The target was a Fido domain-containing protein from Lactobacillus.

Target sequence: MVNYLSEVDILTINARIIQREGEKHQVSHVRDAEALHFLIEQPKQISFGQELYPTFSSKAGILLIKLIKKHVFDDANKRTATIAFLLFLKRNSYHLKCSWKELADYTLSIAQVDDSELEYTDIYHWVSENIKK

Starting nanobody, numbered sequentially along its chain: QWQLVESGGGLVQAGGSLRLSCTASGFTFPPLLMGWYRQTAGNEREWVAFITIGGNTDYADSVKGRFTISRDNAKNTVYLQMNSLKPEDTAVYYCATLGRYGGTYGFYWGQGTPVTVSS

Computed backbone of the complex, before any changes:
């Protein structure tokens, strides 16, 4: 059984990041609660009786992509996505095989590329190669 | 086998200029993103600049207005024009790319090219 993240988990992660680094900027949370709700539910989606994200790697991958792409918060979206991804792994007894820095750099690179240029299944494959139980 | 080959590093006086280049080969198609990181002794690599396959650019605040990134998609080559160099720009500069290899996207690094800016 997959242990999913909640909206509160994501909000808490973002708040903690900004608390640590917020002296540079006025702290303001993005008020796109609809986007946050949708991205939390997306890994659970079922269509025609089948999960749209059937593997753990696809669930973790789509969560990472949507946190990067949806701009839920004013600041720290990429760092929030990275830490949320790691928390999701931990809750499901997975460990990251690459370094934290490598994950952060991968995340930054995905964020720079237009969504229309990305093949999401290639990202899920990267996740599967870089996590272990 | 993929390859990232950097060149153009060296020693330059403060206020001077250098042009770095990096050629990518062995990826399934032109890299979606090419860019540069730099690393000073005792620190982690820091992002400098990115350029997408479509030509969109982004820069770290510390280099904006002084550095210009460009790419030649036909040659799979990225360039970093570094002007008004300061001693704090002294680092090993790494080419980086988001490329497709072996059926997946990966983030790949070159071997680095050292840049020294003297006072």
């Amino acid at each position: 059984m997959v242990n999913y993240l909640s909206e509160v988990d994501i909000l808490t992660i973002n708040a903690r990041i900004i608390q640590r680094e917020g002296e540079k900027h006025q702290v303001s949370h993005v008020r796109d609660a609809e986007a946050l709700h949708f991205l939390i539910e997306q890994p659970k989606q079922i269509s025609f009786g089948q999960e749209l994200y059937p593997t753990f790697s696809s669930k973790a991958g789509i969560l990472l992509i949507k946190l990067i792409k949806k701009h839920v918060f004013d600041d720290a979206n990429k760092r929030t996505a990275t830490i949320a991804f790691l928390l999701f792994l931990k809750r499901n007894s997975y460990h990251l095989k690459c370094s934290w820095k490598e994950l952060a750099d991968y995340t930054l690179s995905i964020a720079q590329v237009d969504d229309s240029e990305l093949e999401y299944t290639d990202i899920y494959h990267w996740v599967s190669e870089n996590i272990k139980k | 086998q993929w390859q990232l080959v950097e060149s153009g590093g060296g020693l330059v006086q403060a206020g001077g200029s250098l042009r770095l280049s990096c050629t990518a080969s062995g990826f399934t198609f032109p890299p979606l993103l090419m860019g540069w990181y730099r690393q000073t002794a005792g620190n982690e690599r820091e992002w400098v600049a990115f350029i997408t396959i479509g030509g969109n650019t982004d820069y770290a605040d510390s280099v904006k207005g002084r550095f210009t990134i460009s790419r030649d998609n036909a040659k799979n080559t990225v360039y970093l024009q570094m002007n008004s160099l300061k001693p704090e720009d002294t680092a090993v500069y790494y080419c980086a790319t988001l490329g497709r290899y072996g059926g997946t996207y990966g983030f790949y690094w070159g071997q680095g090219t050292p840049v020294t800016v003297s006072s």

All structures and binding outcomes here were computed predictions, not measurements.

The first mutant, F107L, had stronger predicted binding than the starting design. In the binder's CDR3 loop, F107 had rested against D105 and S109 on a target helix. Leucine kept those contacts and added target Y106, while binder E44 came to lie against target K101. A smaller, branched side chain probably fitted the helix surface better than a flat ring. This mutant became the reference, the best design so far and the basis for the next replacement.

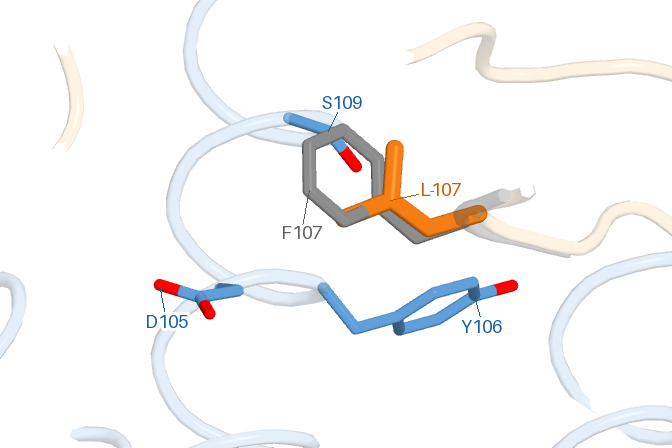
F107L with the old side chain in gray, the new one in orange and target D105, Y106 and S109 in blue. In every panel, a dashed line is a polar contact in that particular model; the text goes by what most predictions agree on, which may be fewer bonds.

With Y105P, predicted binding was much weaker. This CDR3 tyrosine had nestled among target L118, E119, D122 and I123, hydrogen bonding to the backbone of E119 and, through its own backbone, to target Y106. The mutant could not be placed reliably on the target. Proline lacks both the aromatic ring and a backbone NH, and it restricts loop shape, so any of these could have mattered.

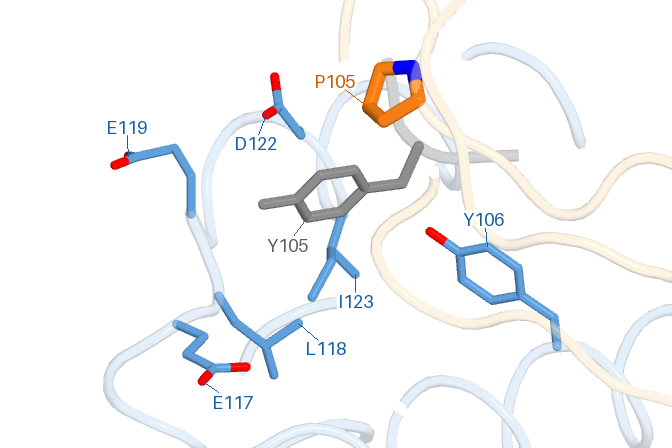
Y105P overlaid on the reference pose, near target Y106, L118, E119, D122 and I123.

T52R+Y105F also weakened predicted binding greatly. T52 in CDR2 had only grazed target Q112, and the mutant had no dependable bound arrangement. Phenylalanine lacks the hydroxyl with which Y105 reached the target E119 backbone, while arginine adds bulk and charge, but the two effects could not be separated.

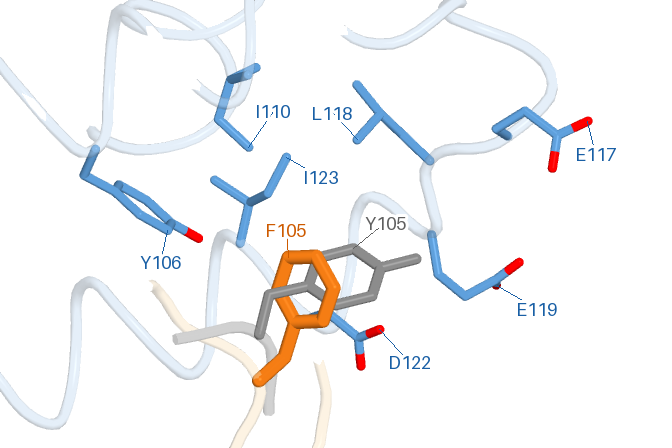
Y105F among target residues including Y106, L118, E119, D122 and I123.

Predicted binding was far weaker for L98Y. L98 in CDR3 had sat against target Y106, S109 and I110. The mutant's position on the target was uncertain, so it was only an inference that this spot had too little room for a long, rigid ring.

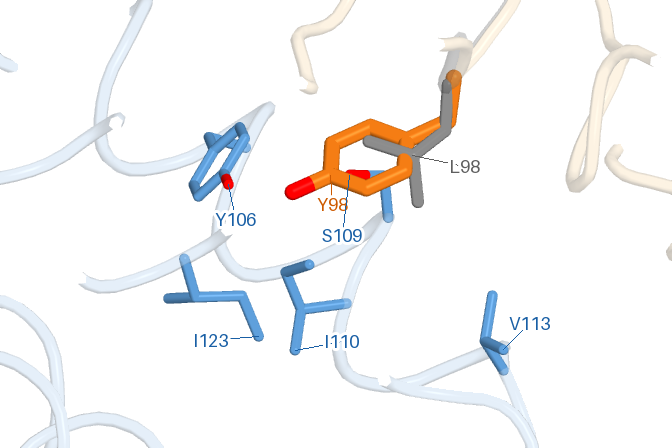
L98Y superimposed on the reference pose, beside target Y106, S109, I110, V113 and I123.

L107Y made predicted binding much weaker. Leucine had covered target D105, Y106 and S109, whereas tyrosine yielded no trustworthy complex. Since phenylalanine had also trailed leucine here, the site seemed to prefer a compact aliphatic group to an aromatic one. The F107L mutant remained the reference.

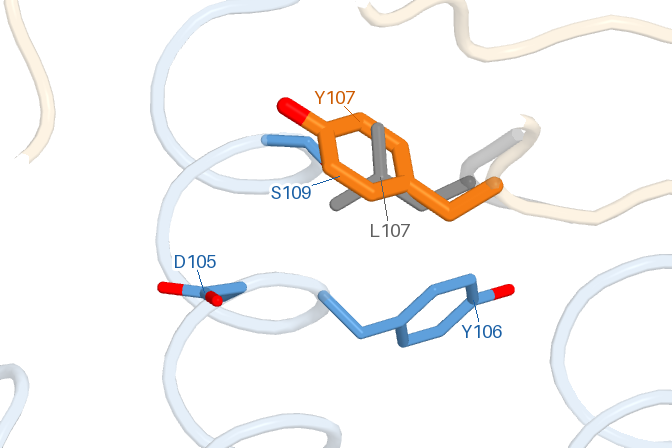
L107Y placed on the reference pose, with target D105, Y106 and S109.

For R100Y, predicted binding was again far weaker. R100 in CDR3 had formed a salt bridge with target D122, which the neutral tyrosine hardly reached. Other contacts disappeared too: binder E44 with target K101, binder L98 with target I110, and the hydrogen bond from binder T104 to the target W126 backbone. The charge pair may therefore have helped seat the whole loop.

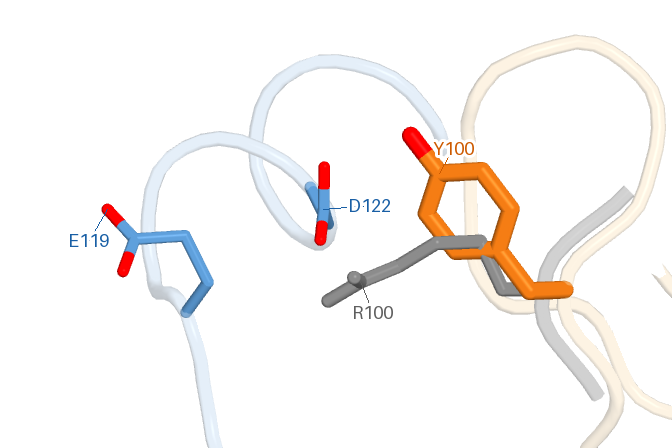
R100Y next to target E119 and D122.

G54K+T104S gave stronger predicted binding and became the reference. G54 in CDR2 had made no lasting contact, but lysine formed salt bridges with target D114 and E117 and lay along the latter. In CDR3, serine stayed against target H125 without threonine's hydrogen bonds to the backbone of target D122 and W126. Placing a positive charge by an acidic patch was a plausible source of the gain, although neither replacement was tested alone.

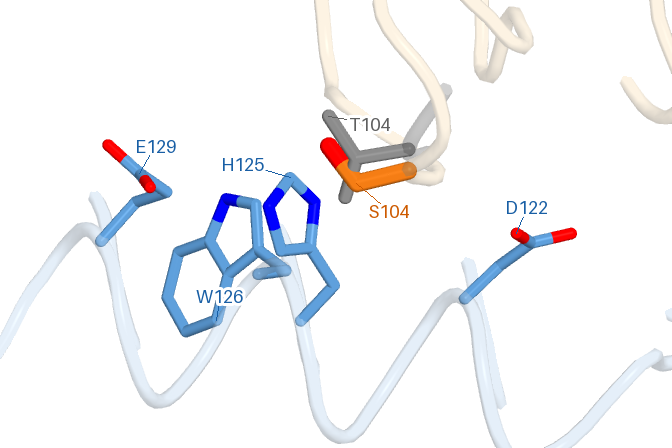
T104S with target D122, H125, W126 and E129.

G99A strengthened predicted binding and was carried forward. Neither glycine nor alanine at this CDR3 position touched the target consistently, and binder L32 lost its contact with target V113, so the contacts did not explain the result. Alanine allows fewer backbone conformations than glycine and may have steadied the loop.

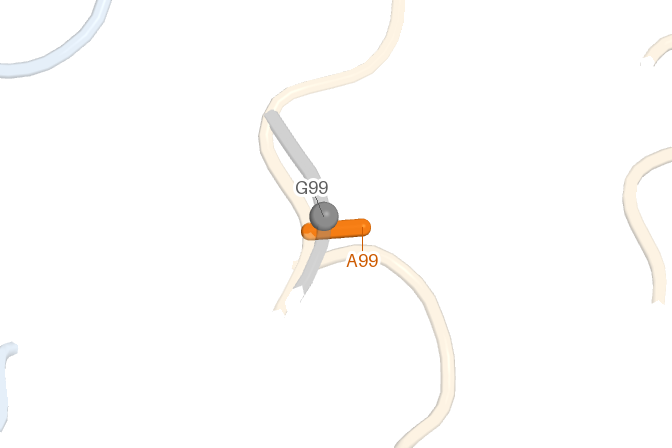
G99A, with no target residue near enough to be drawn.

Repeated on this new reference, R100Y left predicted binding much weaker. This time tyrosine did lie against target D122, as arginine had, but the salt bridge was gone. Seeing the same loss in two backgrounds suggested that touching the aspartate was no substitute for complementing its charge.

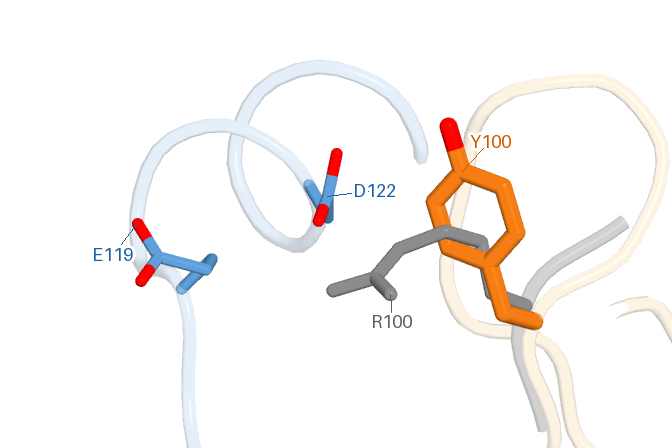
R100Y alongside target E119 and D122.

Predicted binding grew stronger with F50H+S104F, which became the reference. In CDR2, F50 had leaned on target L108, S109 and Q112; histidine touched only Q112 but hydrogen bonded to it. In CDR3, S104 had contacted target H125 and W126 and hydrogen bonded to E129. Phenylalanine gave up that bond and spread across target D122, H125, W126 and E129. Elsewhere, binder W109 took over from binder Y37 against target D105, binder K54 lost its salt bridge to target D114, and binder D58 lost its hydrogen bond to target Q112. The broader ring contact, the histidine's bond or both may have outweighed these losses.

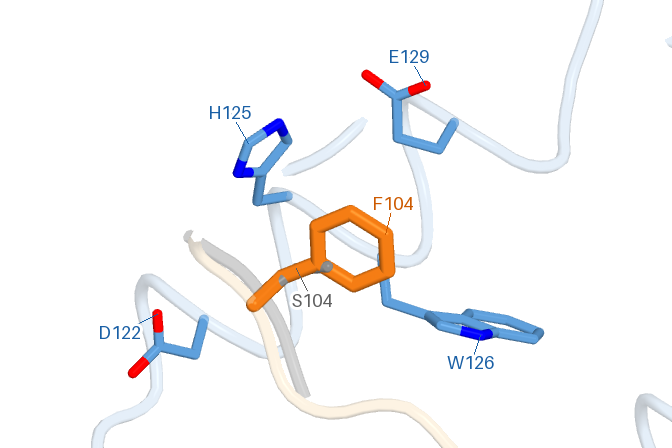
S104F beside target D122, H125, W126 and E129.

The F104N mutant showed weaker predicted binding. Asparagine still touched target D122 and H125 and added a hydrogen bond to H125, but it no longer covered target W126 or E129. This single replacement suggested that broad coverage of the helix was worth more here than an extra polar bond.

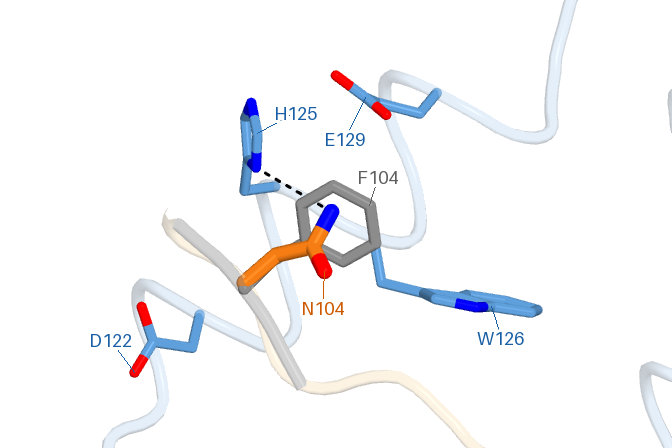
F104N and target D122, H125, W126 and E129.

K54N+F104T likewise weakened predicted binding. N54 exchanged lysine's salt bridge with target E117 for a neutral hydrogen bond, and binder I53 gained contact with that glutamate. T104 recovered its hydrogen bonds to the backbone of target D122 and W126, but of the surface phenylalanine had covered, it lay only against target H125. Lost charge pairing and lost coverage could each have contributed.

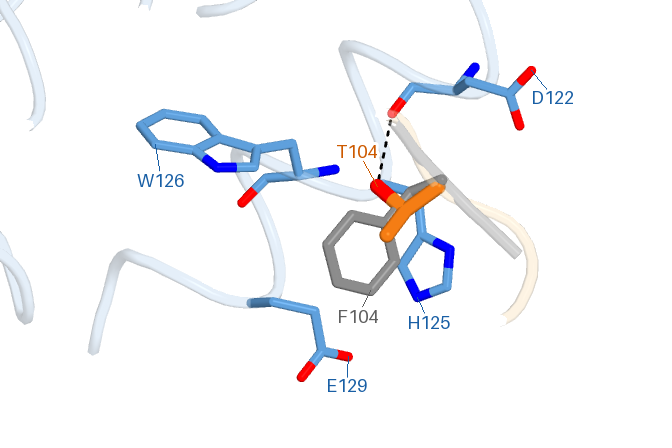
F104T near target D122, H125, W126 and E129.

With L98F+Y105N, predicted binding became far weaker. F98 kept leucine's contacts with target Y106 and S109 but missed I110, while N105 retained only target D122 from tyrosine's network. The binder shifted, with K54 no longer lying against target E117 and binder L107 parting from target S109. Either replacement might have unseated CDR3.

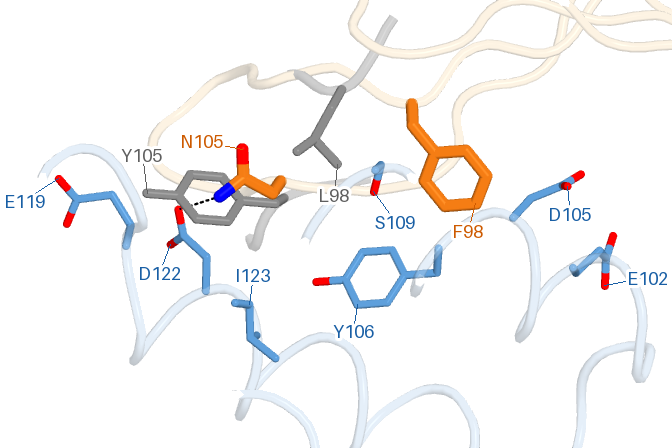
L98F+Y105N among target residues including Y106, S109, E119, D122 and I123.

Y105M resulted in weaker predicted binding. Methionine preserved the backbone hydrogen bond to target Y106 and the contact with D122, but lost target L118, E119 and I123, including the bond to the E119 backbone. Binder K54 regained its salt bridge with target D114, while binder F104 lost target D122. A flexible hydrophobic chain apparently could not stand in for tyrosine's ring and hydroxyl.

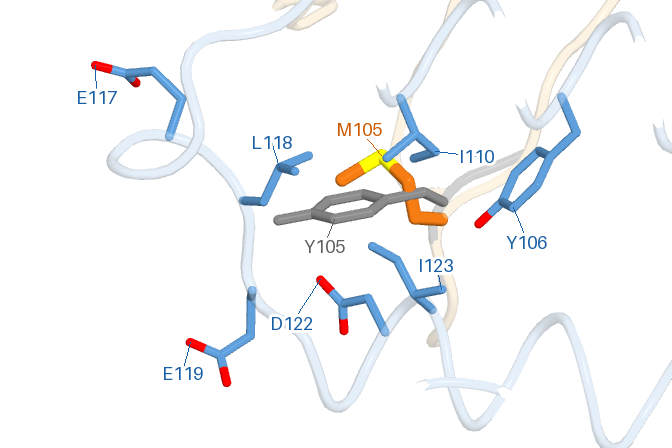
Y105M with nearby target residues including Y106, L118, E119, D122 and I123.

Predicted binding was much weaker after L98D, and no reliable complex emerged. Leucine had lain against target Y106, S109 and I110, a largely nonpolar patch. Burying aspartate there would probably have stripped water from its charge with little in return, on a target face that was already acidic.

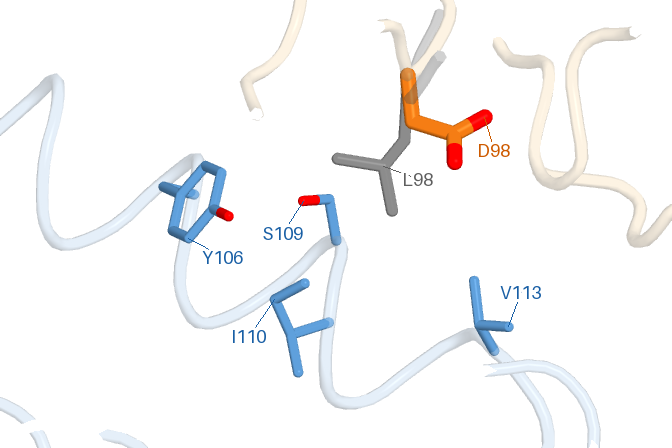
L98D overlaid on the reference pose, by target Y106, S109, I110 and V113.

G102Y+G103H produced far weaker predicted binding. In CDR3, G102 had brushed target H125, whereas tyrosine found no stable partner. H103 kept glycine's backbone hydrogen bond to target H125, yet binder L98 lost target I110, and binder F104 lost target D122 and W126. One or both glycines may have permitted a turn that positioned these other residues.

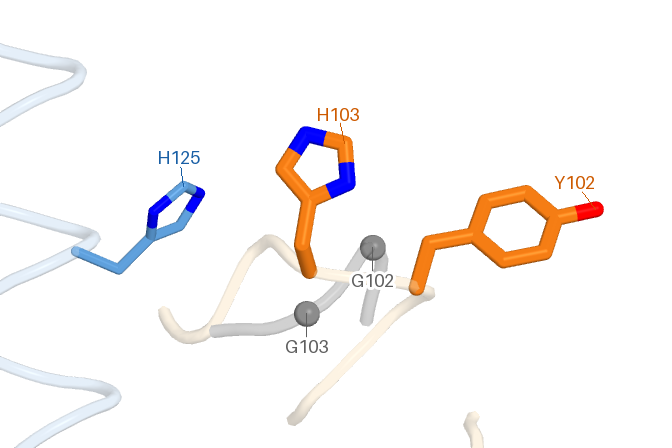
G102Y+G103H beside target H125.

For L33Q+H50Q, predicted binding was much weaker. L33 in CDR1 had contacted target S109, Q112 and V113, and binder H50 had hydrogen bonded to Q112. The mutant's placement was too uncertain to read new contacts. Glutamine might have been too polar at 33 or too flexible at 50.

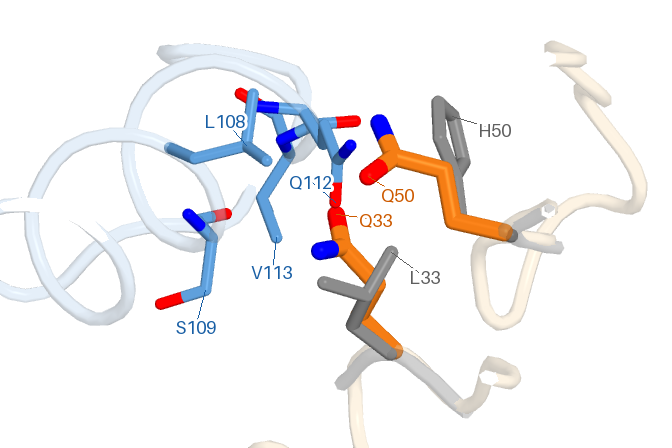
L33Q+H50Q superimposed on the reference pose, with target L108, S109, Q112 and V113.

T52L+F104L weakened predicted binding greatly, leaving the reference unchanged. Binder T52 had scarcely met target Q112, while F104 had spanned target D122, H125, W126 and E129. Without a credible model of the complex, crowding at 52 and reduced coverage at 104 both remained possible causes.

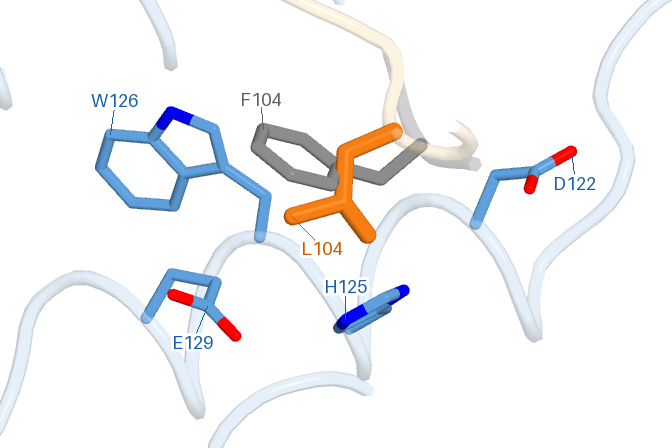
F104L placed on the reference pose, near target D122, H125, W126 and E129.

The best design in the series carried F50H+G54K+G99A+T104F+F107L relative to the start. Its predicted binding was far stronger than the starting design's, and its interface was modelled with confidence.

Final sequence: QWQLVESGGGLVQAGGSLRLSCTASGFTFPPLLMGWYRQTAGNEREWVAHITIKGNTDYADSVKGRFTISRDNAKNTVYLQMNSLKPEDTAVYYCATLARYGGFYGLYWGQGTPVTVSS

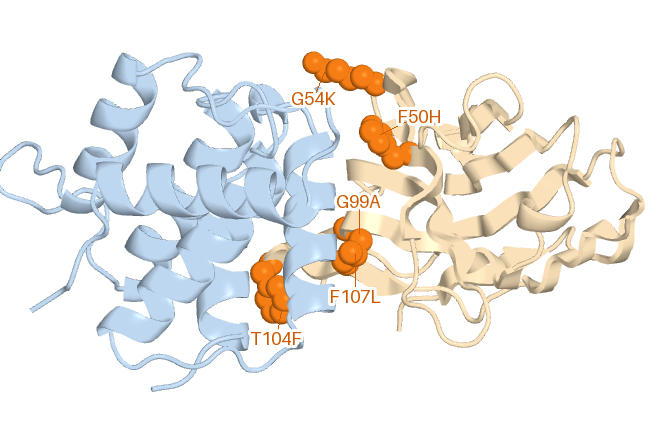
The whole final complex, with the target in pale blue, the binder in pale orange and side chains that differ from the start as orange spheres.

Against this target, the predictions favored an interface carried mainly by CDR3. It combined compact leucines at 98 and 107 against the helix bearing target Y106 and S109, arginine at 100 opposite target D122, a broad phenylalanine at 104 over target H125 and W126, and tyrosine at 105 for both surface contact and hydrogen bonding. Alanine at 99 helped without steady contact of its own. With less certainty, because they were changed only in pairs, the predictions also favored lysine at 54 near target E117, histidine at 50 by target Q112, leucine at 33, threonine at 52 and glycines at 102 and 103. They argued against rings or negative charge at binder position 98, aromatics at 107, removing the positive charge at 100, shrinking F104 and replacing Y105.